# Interface mutations in a minibinder against a putative phage metallopeptidase domain

The starting design, an 85-residue minibinder, lay with its first helix across the strands of its target, a putative phage metallopeptidase domain-containing protein from the Terrabacteria group.

Target sequence: MRWELCRKTHTRLQRIARALGFTHVDPSRIFCVRGYGSTSEAWARIWGLPTLWQQVLETRPAYVVEIIEPEFSRLPKDEQDRVLIHELLHIPRTFSGAIRPHRTPSFRITRRTVERLYRRLLATRHGAGHPPAAGRRARVVAGNGAPTLLPPRPSAAARTAPRRRRTRGRR

Starting binder sequence: MSEEEFFYEFLYILQKLMAAGFGSPDDFIKKYNAKYVESSKIVVIDGKTYKETVLKNSDGNKVAVLRKLLDGKKKFHIHFEVLEK

A model of the two together, with the target as the first chain:
């Protein structure tokens, strides 16, 4: 497995976070890489730096976001944005270096939540009015270093469902 | 330390942990029961001076060692070992 810096992804994450009003996200403490040769089924991952490791490195909180290649780049651009939104949701409002899990009794990172935020992102990009209100609708939640898995959208699966033996002649 | 130097140290540690079979820095902490950082000390190895930082479990046994070269120009020169339990 190899990593290389990805300034393009860093800029993209920063723009998404700003558009969604994620003001707790410090872009100078998020590091973005492309990863190759991963055995993960995910399109992206996020790692935080736990307090103990902050002590080892004598530093403050930080995160690494990895896009997993080539899988990430094969996604349509809108799905790529949804994956990146999912990673940002793993960052707690305290920006502590911890990762919020996908599920707790009080919180879930769901396709519905990601889709709602994606629609917010589109509205902001098109200048669809109310930029201040756009930031107020964002909610920030995070997980604990787990790989991000976004299931294929139903329309994408219908186009490419090769693993399900769609090829049994008929669907 | 510059943000660039920190970034490479962070990635280096992630790579070492993954090569050792850990899924994350948190996974290492859980699996090795890592509890605290021992105070750093100066060590000399093969004529080179390092700042050595040691992670220990709750029993006081070493579980990882980080050594940063102090000799001037290569602030990115670090050694990191995950120790066998």
């Amino acid at each position: 497995m190899r990593w290389e810096l990805c300034r393009k992804t860093h800029t993209r994450l920063q723009r998404i976070a700003r558009a969604l009003g994620f003001t707790h996200v410090d872009p100078s403490r998020i590091f973005c890489v492309r990863g190759y040769g991963s055995t993960s089924e995910a399109w992206a991952r996020i790692w935080g730096l736990p307090t103990l490791w902050q002590q080892v490195l004598e530093t403050r909180p930080a995160y690494v976001v990895e896009i997993i290649e080539p899988e990430f780049s094969r996604l349509p651009k809108d799905e790529q944005d949804r994956v990146l939104i999912h990673e940002l949701l793993h960052i707690p409002r305290t920006f502590s270096g911890a990762i919020r899990p996908h599920r707790t009794p009080s919180f879930r990172i769901t396709r519905r939540t990601v889709e709602r935020l994606y629609r917010r992102l589109l509205a902001t990009r098109h200048g669809a009015g109310h930029p201040p209100a756009a930031g107020r609708r964002a909610r920030v939640v995070a997980g604990n270093g787990a790989p991000t898995l976004l299931p294929p959208r139903p329309s994408a699966a219908a186009r490419t469902a090769p693993r399900r033996r769609r090829t049994r002649g008929r669907r | 330390m510059s943000e660039e130097e920190f970034f490479y140290e962070f990635l280096y540690i992630l790579q070492k942990l993954m090569a050792a079979g850990f899924g994350s820095p948190d996974d290492f902490i859980k699996k090795y029961n890592a509890k605290y950082v021992e105070s750093s000390k100066i060590v000399v190895i093969d004529g080179k001076t390092y700042k050595e930082t040691v992670l220990k479990n709750s029993d006081g046994n070493k579980v990882a060692v980080l050594r940063k070269l102090l000799d001037g120009k290569k602030k990115f020169h670090i050694h990191f070992e995950v120790l066998e339990k």

Helix 1 covered a hydrophobic surface that included target Trp3, Phe31, Trp47, Leu49 and Val64. Binder helix 2 and the binder's sheet gathered around a target helix bearing Leu52, Trp53 and Val56. All structures and binding effects were computed, not measured. Each variant was compared with its parent, the best design so far, and its mutations were carried forward only where stated.

## Helix 1 and the binder's sheet

The first variant combined Phe10Tyr, Ile13Phe and Val37Tyr. Phe10 had touched target Leu49 and Ala62 to Val64, Ile13 target Trp53 and Leu57, and Val37 target Leu52, Gln55 and Val56. Predicted binding came out far weaker. Tyr10 hydrogen-bonded to the backbone of target Gly48 and Ala62, but Tyr37 kept only target Val56 and the binder shifted, possibly to accommodate the added bulk.

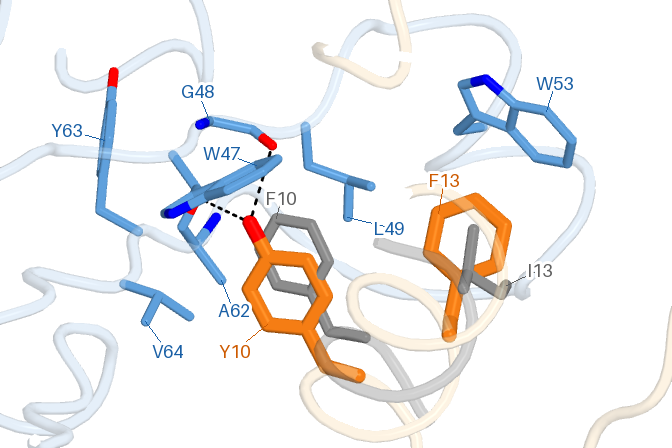
Phe10Tyr and Ile13Phe (old side chains gray, new orange) near target Gly48, Trp53 and Ala62 (blue). The close-ups each come from a single predicted structure, whose polar contacts are dashed; the text counts only contacts that most of the models share.

Glu4Gln changed a helix 1 residue without stable contacts, and Leu55Ile a strand 3 residue against target Leu52, Trp53 and Val56. The mutant was expected to bind much as the parent did. Ile55 kept the same partners, consistent with a conservative exchange.

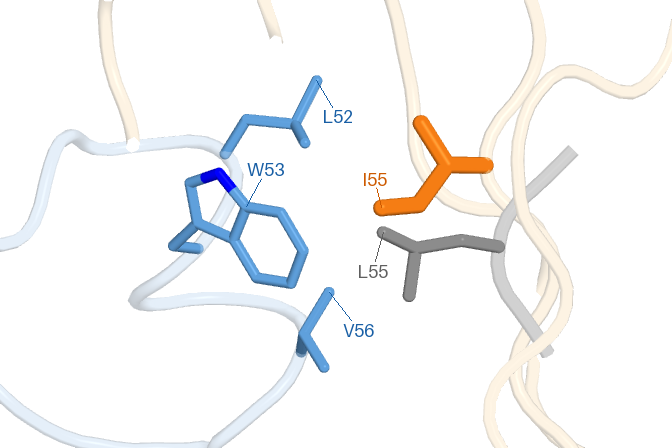
Leu55Ile beside target Leu52, Trp53 and Val56.

In the sheet, Lys51Leu replaced the salt-bridge partner of target Glu58, and Leu66Ser a side chain resting on target Val56. All told, the variant bound more weakly in the prediction. Both new residues scarcely reached those partners, suggesting a cost from lost charge pairing, lost packing or both.

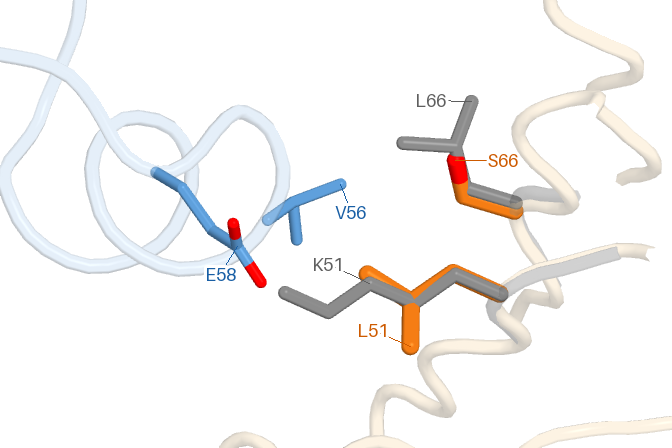
Leu66Ser and Lys51Leu with target Val56 and Glu58.

Phe10Ile removed the ring lying on target Leu49 and Val64, while Leu17Asn and Phe80Tyr altered neighbors of target Trp53. The computed effect on affinity was strongly detrimental. No reliable binding mode emerged, so contacts could not explain it, although added polarity around the tryptophan may have contributed.

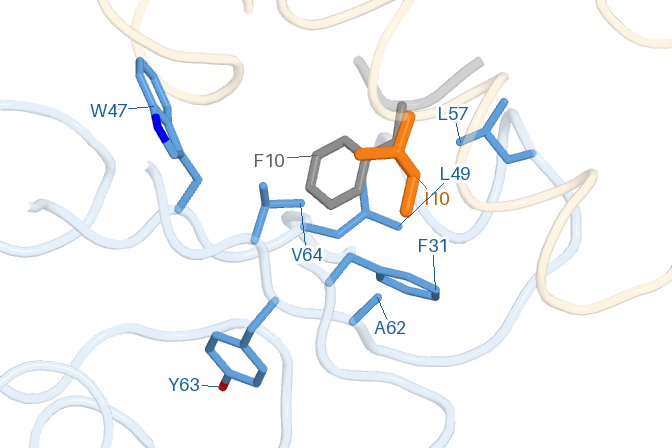
Phe10Ile among target Trp47, Leu49 and Val64.

Ile13Tyr, beside target Trp53 and Leu57, was paired with Leu66Met, beside target Val56. Modelled binding came out far weaker than for the parent. Met66 additionally reached target Leu57, but Tyr13 had no lasting contact, perhaps because a ring fitted poorly there.

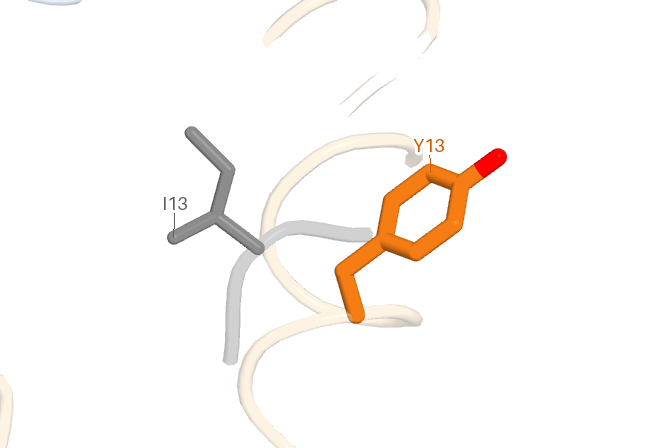
Ile13Tyr, with no target residue near enough to draw.

## Around target Phe31 and Val56

Glu3Gln, Phe7Leu and Leu83Phe came together. Glu3 had grazed target Ser28 and Phe31, Phe7 had covered target Leu5, Phe31 and Val33, and Leu83 had no regular partner. The mutant was predicted to bind more avidly and became the parent. Gln3 hydrogen-bonded to the backbone of target Ser28 and lay against target Phe31, while Leu7 met target Phe31, Val33 and Val64. Phe83 stayed off the interface, making the helix mutations the likelier cause, though neither was isolated.

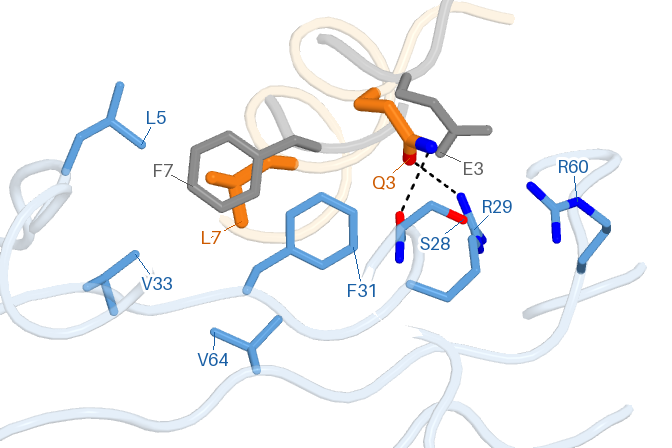
Phe7Leu and Glu3Gln near target Ser28, Phe31, Val33 and Val64.

Val37Met and Leu66Tyr enlarged sheet residues touching target Val56 and, for Val37, target Gln55. Overall, the variant was modelled to bind more weakly. Those contacts persisted and Tyr66 added target Leu57, so the contacts offered no clear explanation.

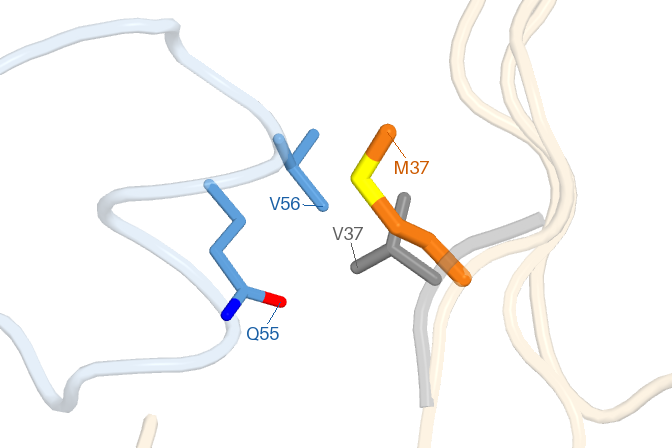
Val37Met beside target Gln55 and Val56.

Phe6Leu altered a ring nestled among target Phe31, Leu49, Leu57, Thr59 and Ala62, and Leu14Met a residue against target Trp3 and Trp47. The predicted effect on affinity was severely detrimental. Met14 kept its partners, whereas Leu6 retained only target Phe31 and Thr59, probably leaving the site underfilled.

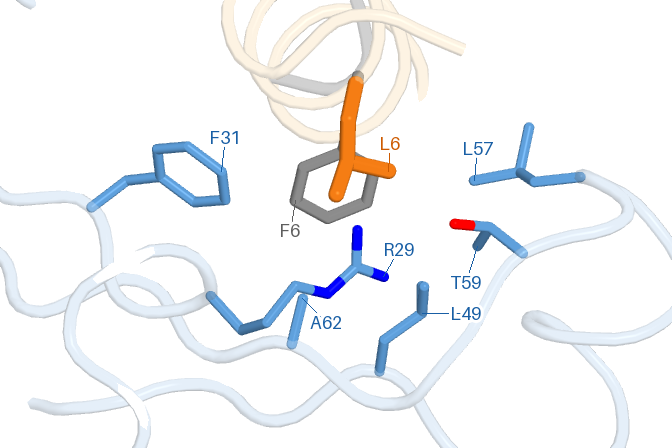
Phe6Leu among target Phe31, Leu49, Leu57 and Thr59.

Gln3His replaced the residue hydrogen-bonded to target Ser28, and Leu17Glu and Phe80Tyr changed side chains flanking target Trp53. Computed binding came out far weaker. The binder could not be placed with confidence, and burying a charge beside the tryptophan was one plausible obstacle.

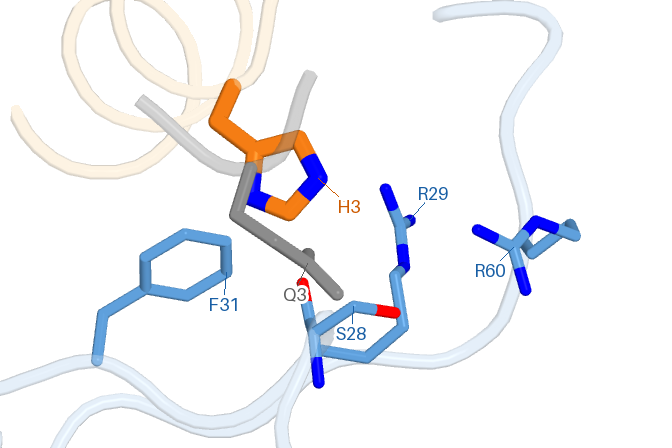
Gln3His near target Ser28, Arg29 and Phe31.

Ala34Val, Leu55Ile and Lys68Met followed. Loop residue Ala34 had brushed target Leu52, Leu55 had touched target Leu52 and Trp53, and Lys68 had no stable contact. The mutant was expected to bind far less avidly. Val34 settled on target Leu52, while binder Ile29 lost target Leu52 and Trp53. Since Leu55Ile had been tolerated earlier, crowding by Val34 was a possible cause.

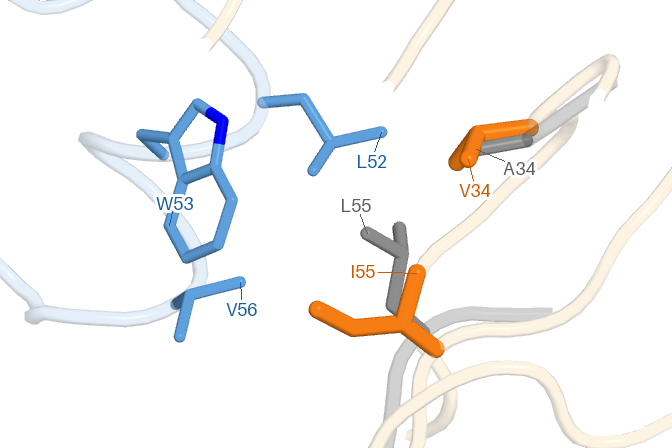
Leu55Ile and Ala34Val with target Leu52, Trp53 and Val56.

## The middle of helix 1 and helix 2

Glu9Met changed a residue skimming target Leu57, and Phe10Pro the ring on target Trp47, Leu49 and Val64. All told, predicted binding was much weaker. Pro10 met target Phe31, Leu49 and Ala62, and binder Gln3 lost its hydrogen bond. Proline, which lacks a backbone NH, may have distorted the helix.

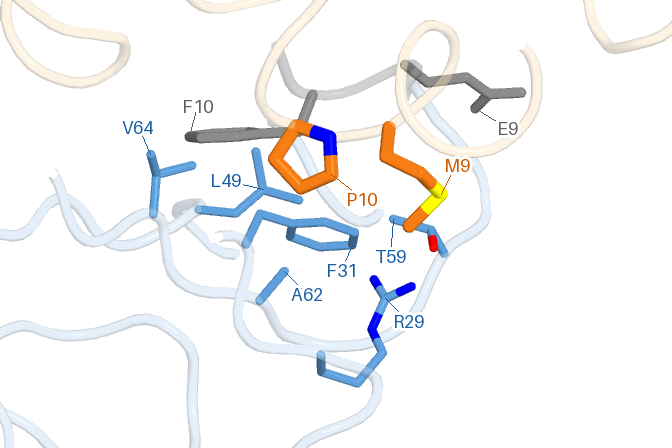
Phe10Pro and Glu9Met near target Phe31, Leu49 and Ala62.

Phe6Tyr and Phe10Lys altered the rings sharing target Leu49, and Gln15Met a neighbor of target Trp3. The modelled effect on affinity was strongly detrimental. The binder docked differently, with Tyr6 disengaged and Lys10 hydrogen-bonded to the backbone of target Leu57 and Glu58. The hydrophobic patch presumably accommodated polar groups poorly.

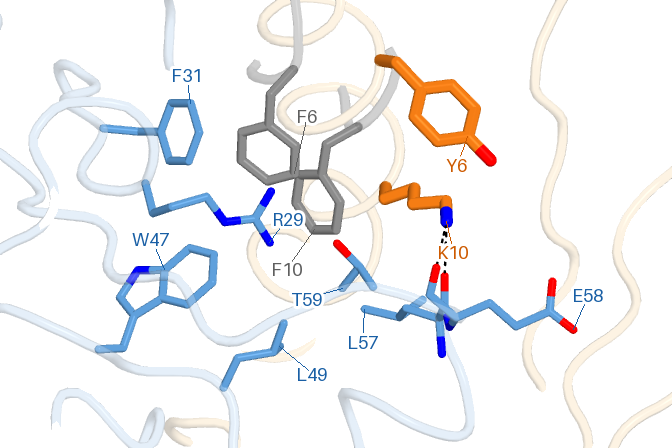
Phe10Lys and Phe6Tyr with target Leu49, Leu57 and Glu58.

Gln15Phe, beside target Trp3, accompanied Pro25Val and Ile29Tyr in helix 2, where both old residues touched target Pro50 and Trp53. Predicted binding came out far below the parent's. No dependable complex was obtained, leaving the cause unresolved.

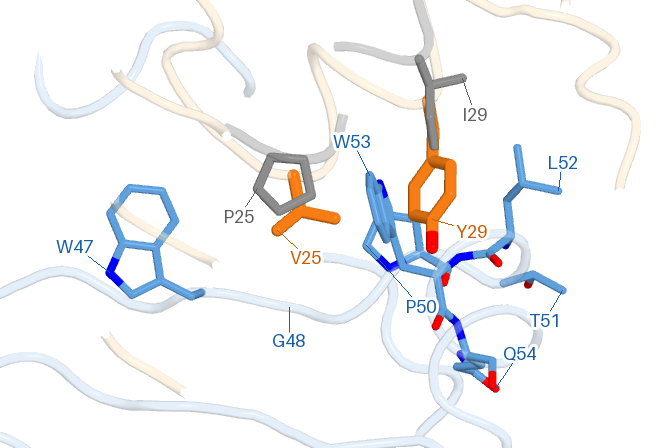
Pro25Val and Ile29Tyr near target Pro50, Leu52 and Trp53.

Phe10Ala, Ala34Leu and Lys51Phe replaced, respectively, the ring on target Trp47, Leu49 and Val64, a marginal neighbor of target Leu52, and the partner of target Glu58. The mutant was expected to bind far less avidly. Its placement was too uncertain to assign contacts, but losing both the ring and the salt bridge was plausibly costly.

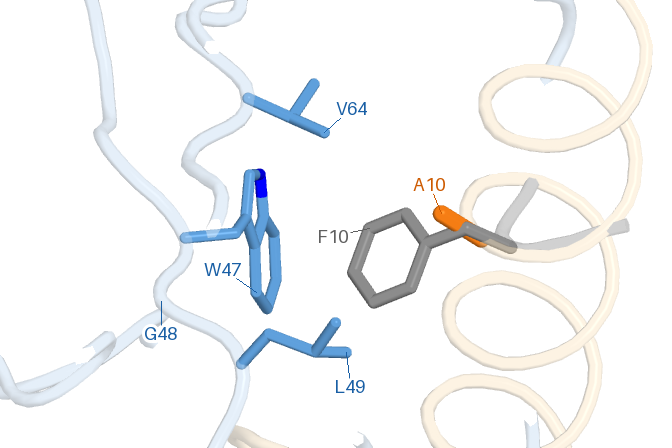
Phe10Ala among target Trp47, Leu49 and Val64.

Phe6Glu put a charge in place of the ring beside target Phe31 and Leu49, while Lys35Trp and Tyr36Phe changed strand 1 residues that grazed target Leu52. Overall, the variant was computed to bind much more weakly. Glu6 formed a salt bridge with target Arg29, which apparently could not replace the lost hydrophobic packing.

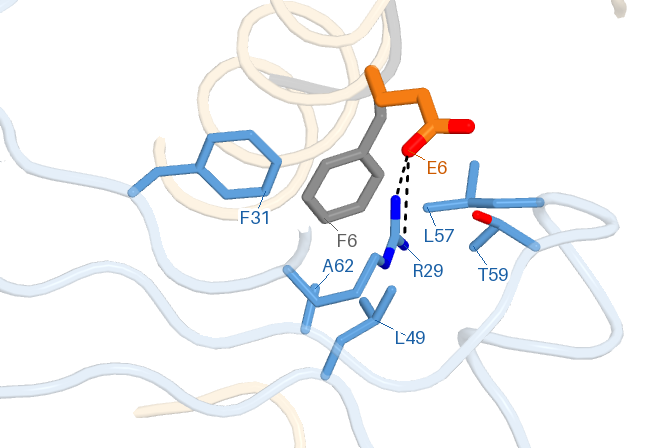
Phe6Glu near target Arg29, Phe31 and Leu49.

## Around target Trp3 and Trp53

Gln15Glu, against target Trp3, was combined with Pro25Gly, against target Pro50 and Trp53. The predicted effect on affinity was strongly detrimental. Gly25 kept the backbone hydrogen bond to target Trp53 but lost the packing, and Glu15 hardly reached target Trp3. Either loss could have contributed.

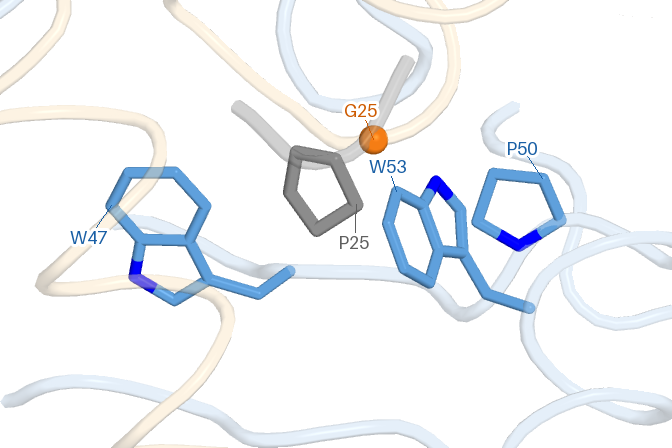
Pro25Gly with target Trp47, Pro50 and Trp53.

Leu11Lys changed another neighbor of target Trp3, and Lys35Asn a residue at the fringe of target Leu52. Modelled binding came out about equal to the parent's. Lys11 lay along target Met1 and Trp3, its aliphatic stem probably standing in for leucine.

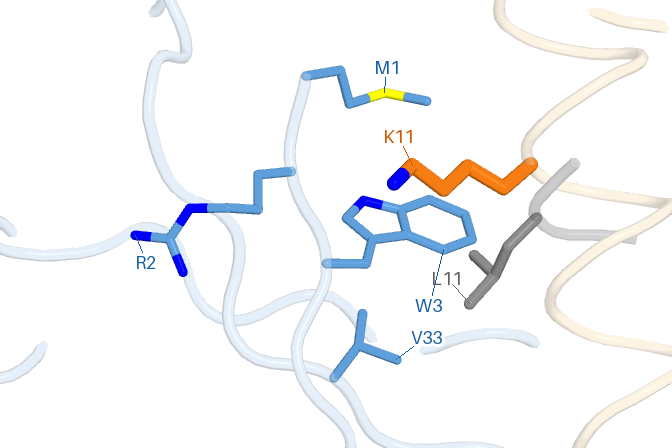
Leu11Lys beside target Met1 and Trp3.

Pro25Leu altered the residue on target Pro50 and Trp53, and Phe80Leu a strand 5 ring against the same tryptophan. The mutant was predicted to bind more avidly, and both mutations were kept. The leucines preserved those contacts, including the backbone hydrogen bond from position 25, and binder Phe10 gained target Gly48. A better fit around the tryptophan was plausible, but neither mutation was tested alone.

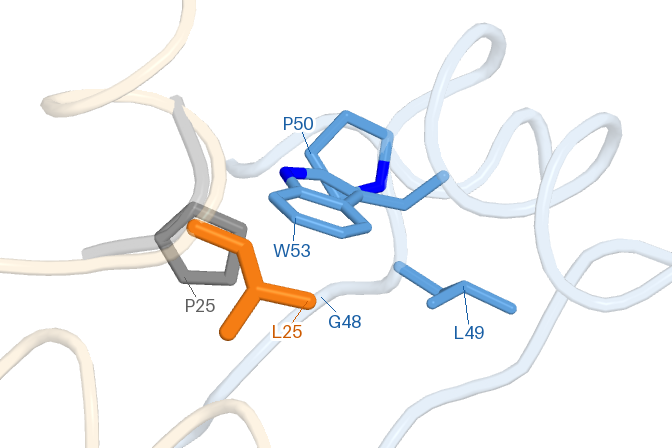
Pro25Leu near target Gly48, Pro50 and Trp53.

## The interface as a whole

The best design carried Glu3Gln, Phe7Leu, Pro25Leu, Phe80Leu and Leu83Phe. Its interface was modelled with confidence, and its predicted binding was far stronger than that of the starting design.

Final binder sequence: MSQEEFLYEFLYILQKLMAAGFGSLDDFIKKYNAKYVESSKIVVIDGKTYKETVLKNSDGNKVAVLRKLLDGKKKFHIHLEVFEK

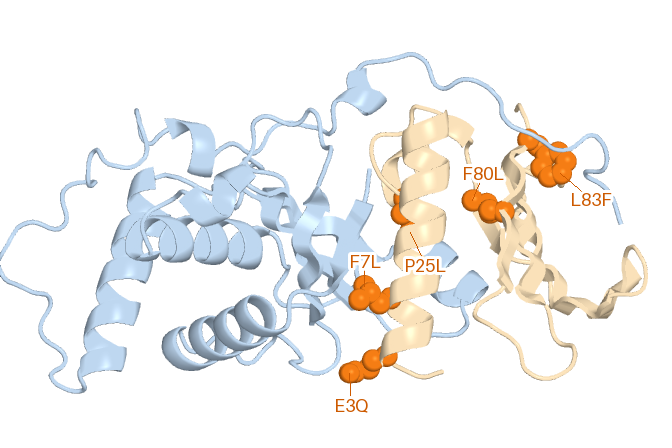
The final complex, with the target pale blue, the binder pale orange and the mutated side chains as orange spheres.

The predictions favored phenylalanine at binder positions 6 and 10, over the target's hydrophobic strands. Every variant replacing either fared far worse, although each carried other mutations too. Nearby, they favored Gln3, hydrogen-bonded to the target backbone, together with Leu7.

Around target Trp53, they favored aliphatic side chains at binder positions 13, 17, 25, 29, 55 and 80, alongside Phe28. They also favored the modestly sized Val37 and Leu66 against target Val56, and Lys51 opposite target Glu58. Binder positions 4, 11 and 35 tolerated polar replacements.

The changes to avoid, on these predictions, were charged or polar groups at binder positions 6, 10 and 17, rings at 13, extra bulk at 34 and 37, proline within helix 1 and glycine at 25, though all were seen only in combination. A new hydrogen bond or salt bridge did not rescue variants that gave up central hydrophobic packing.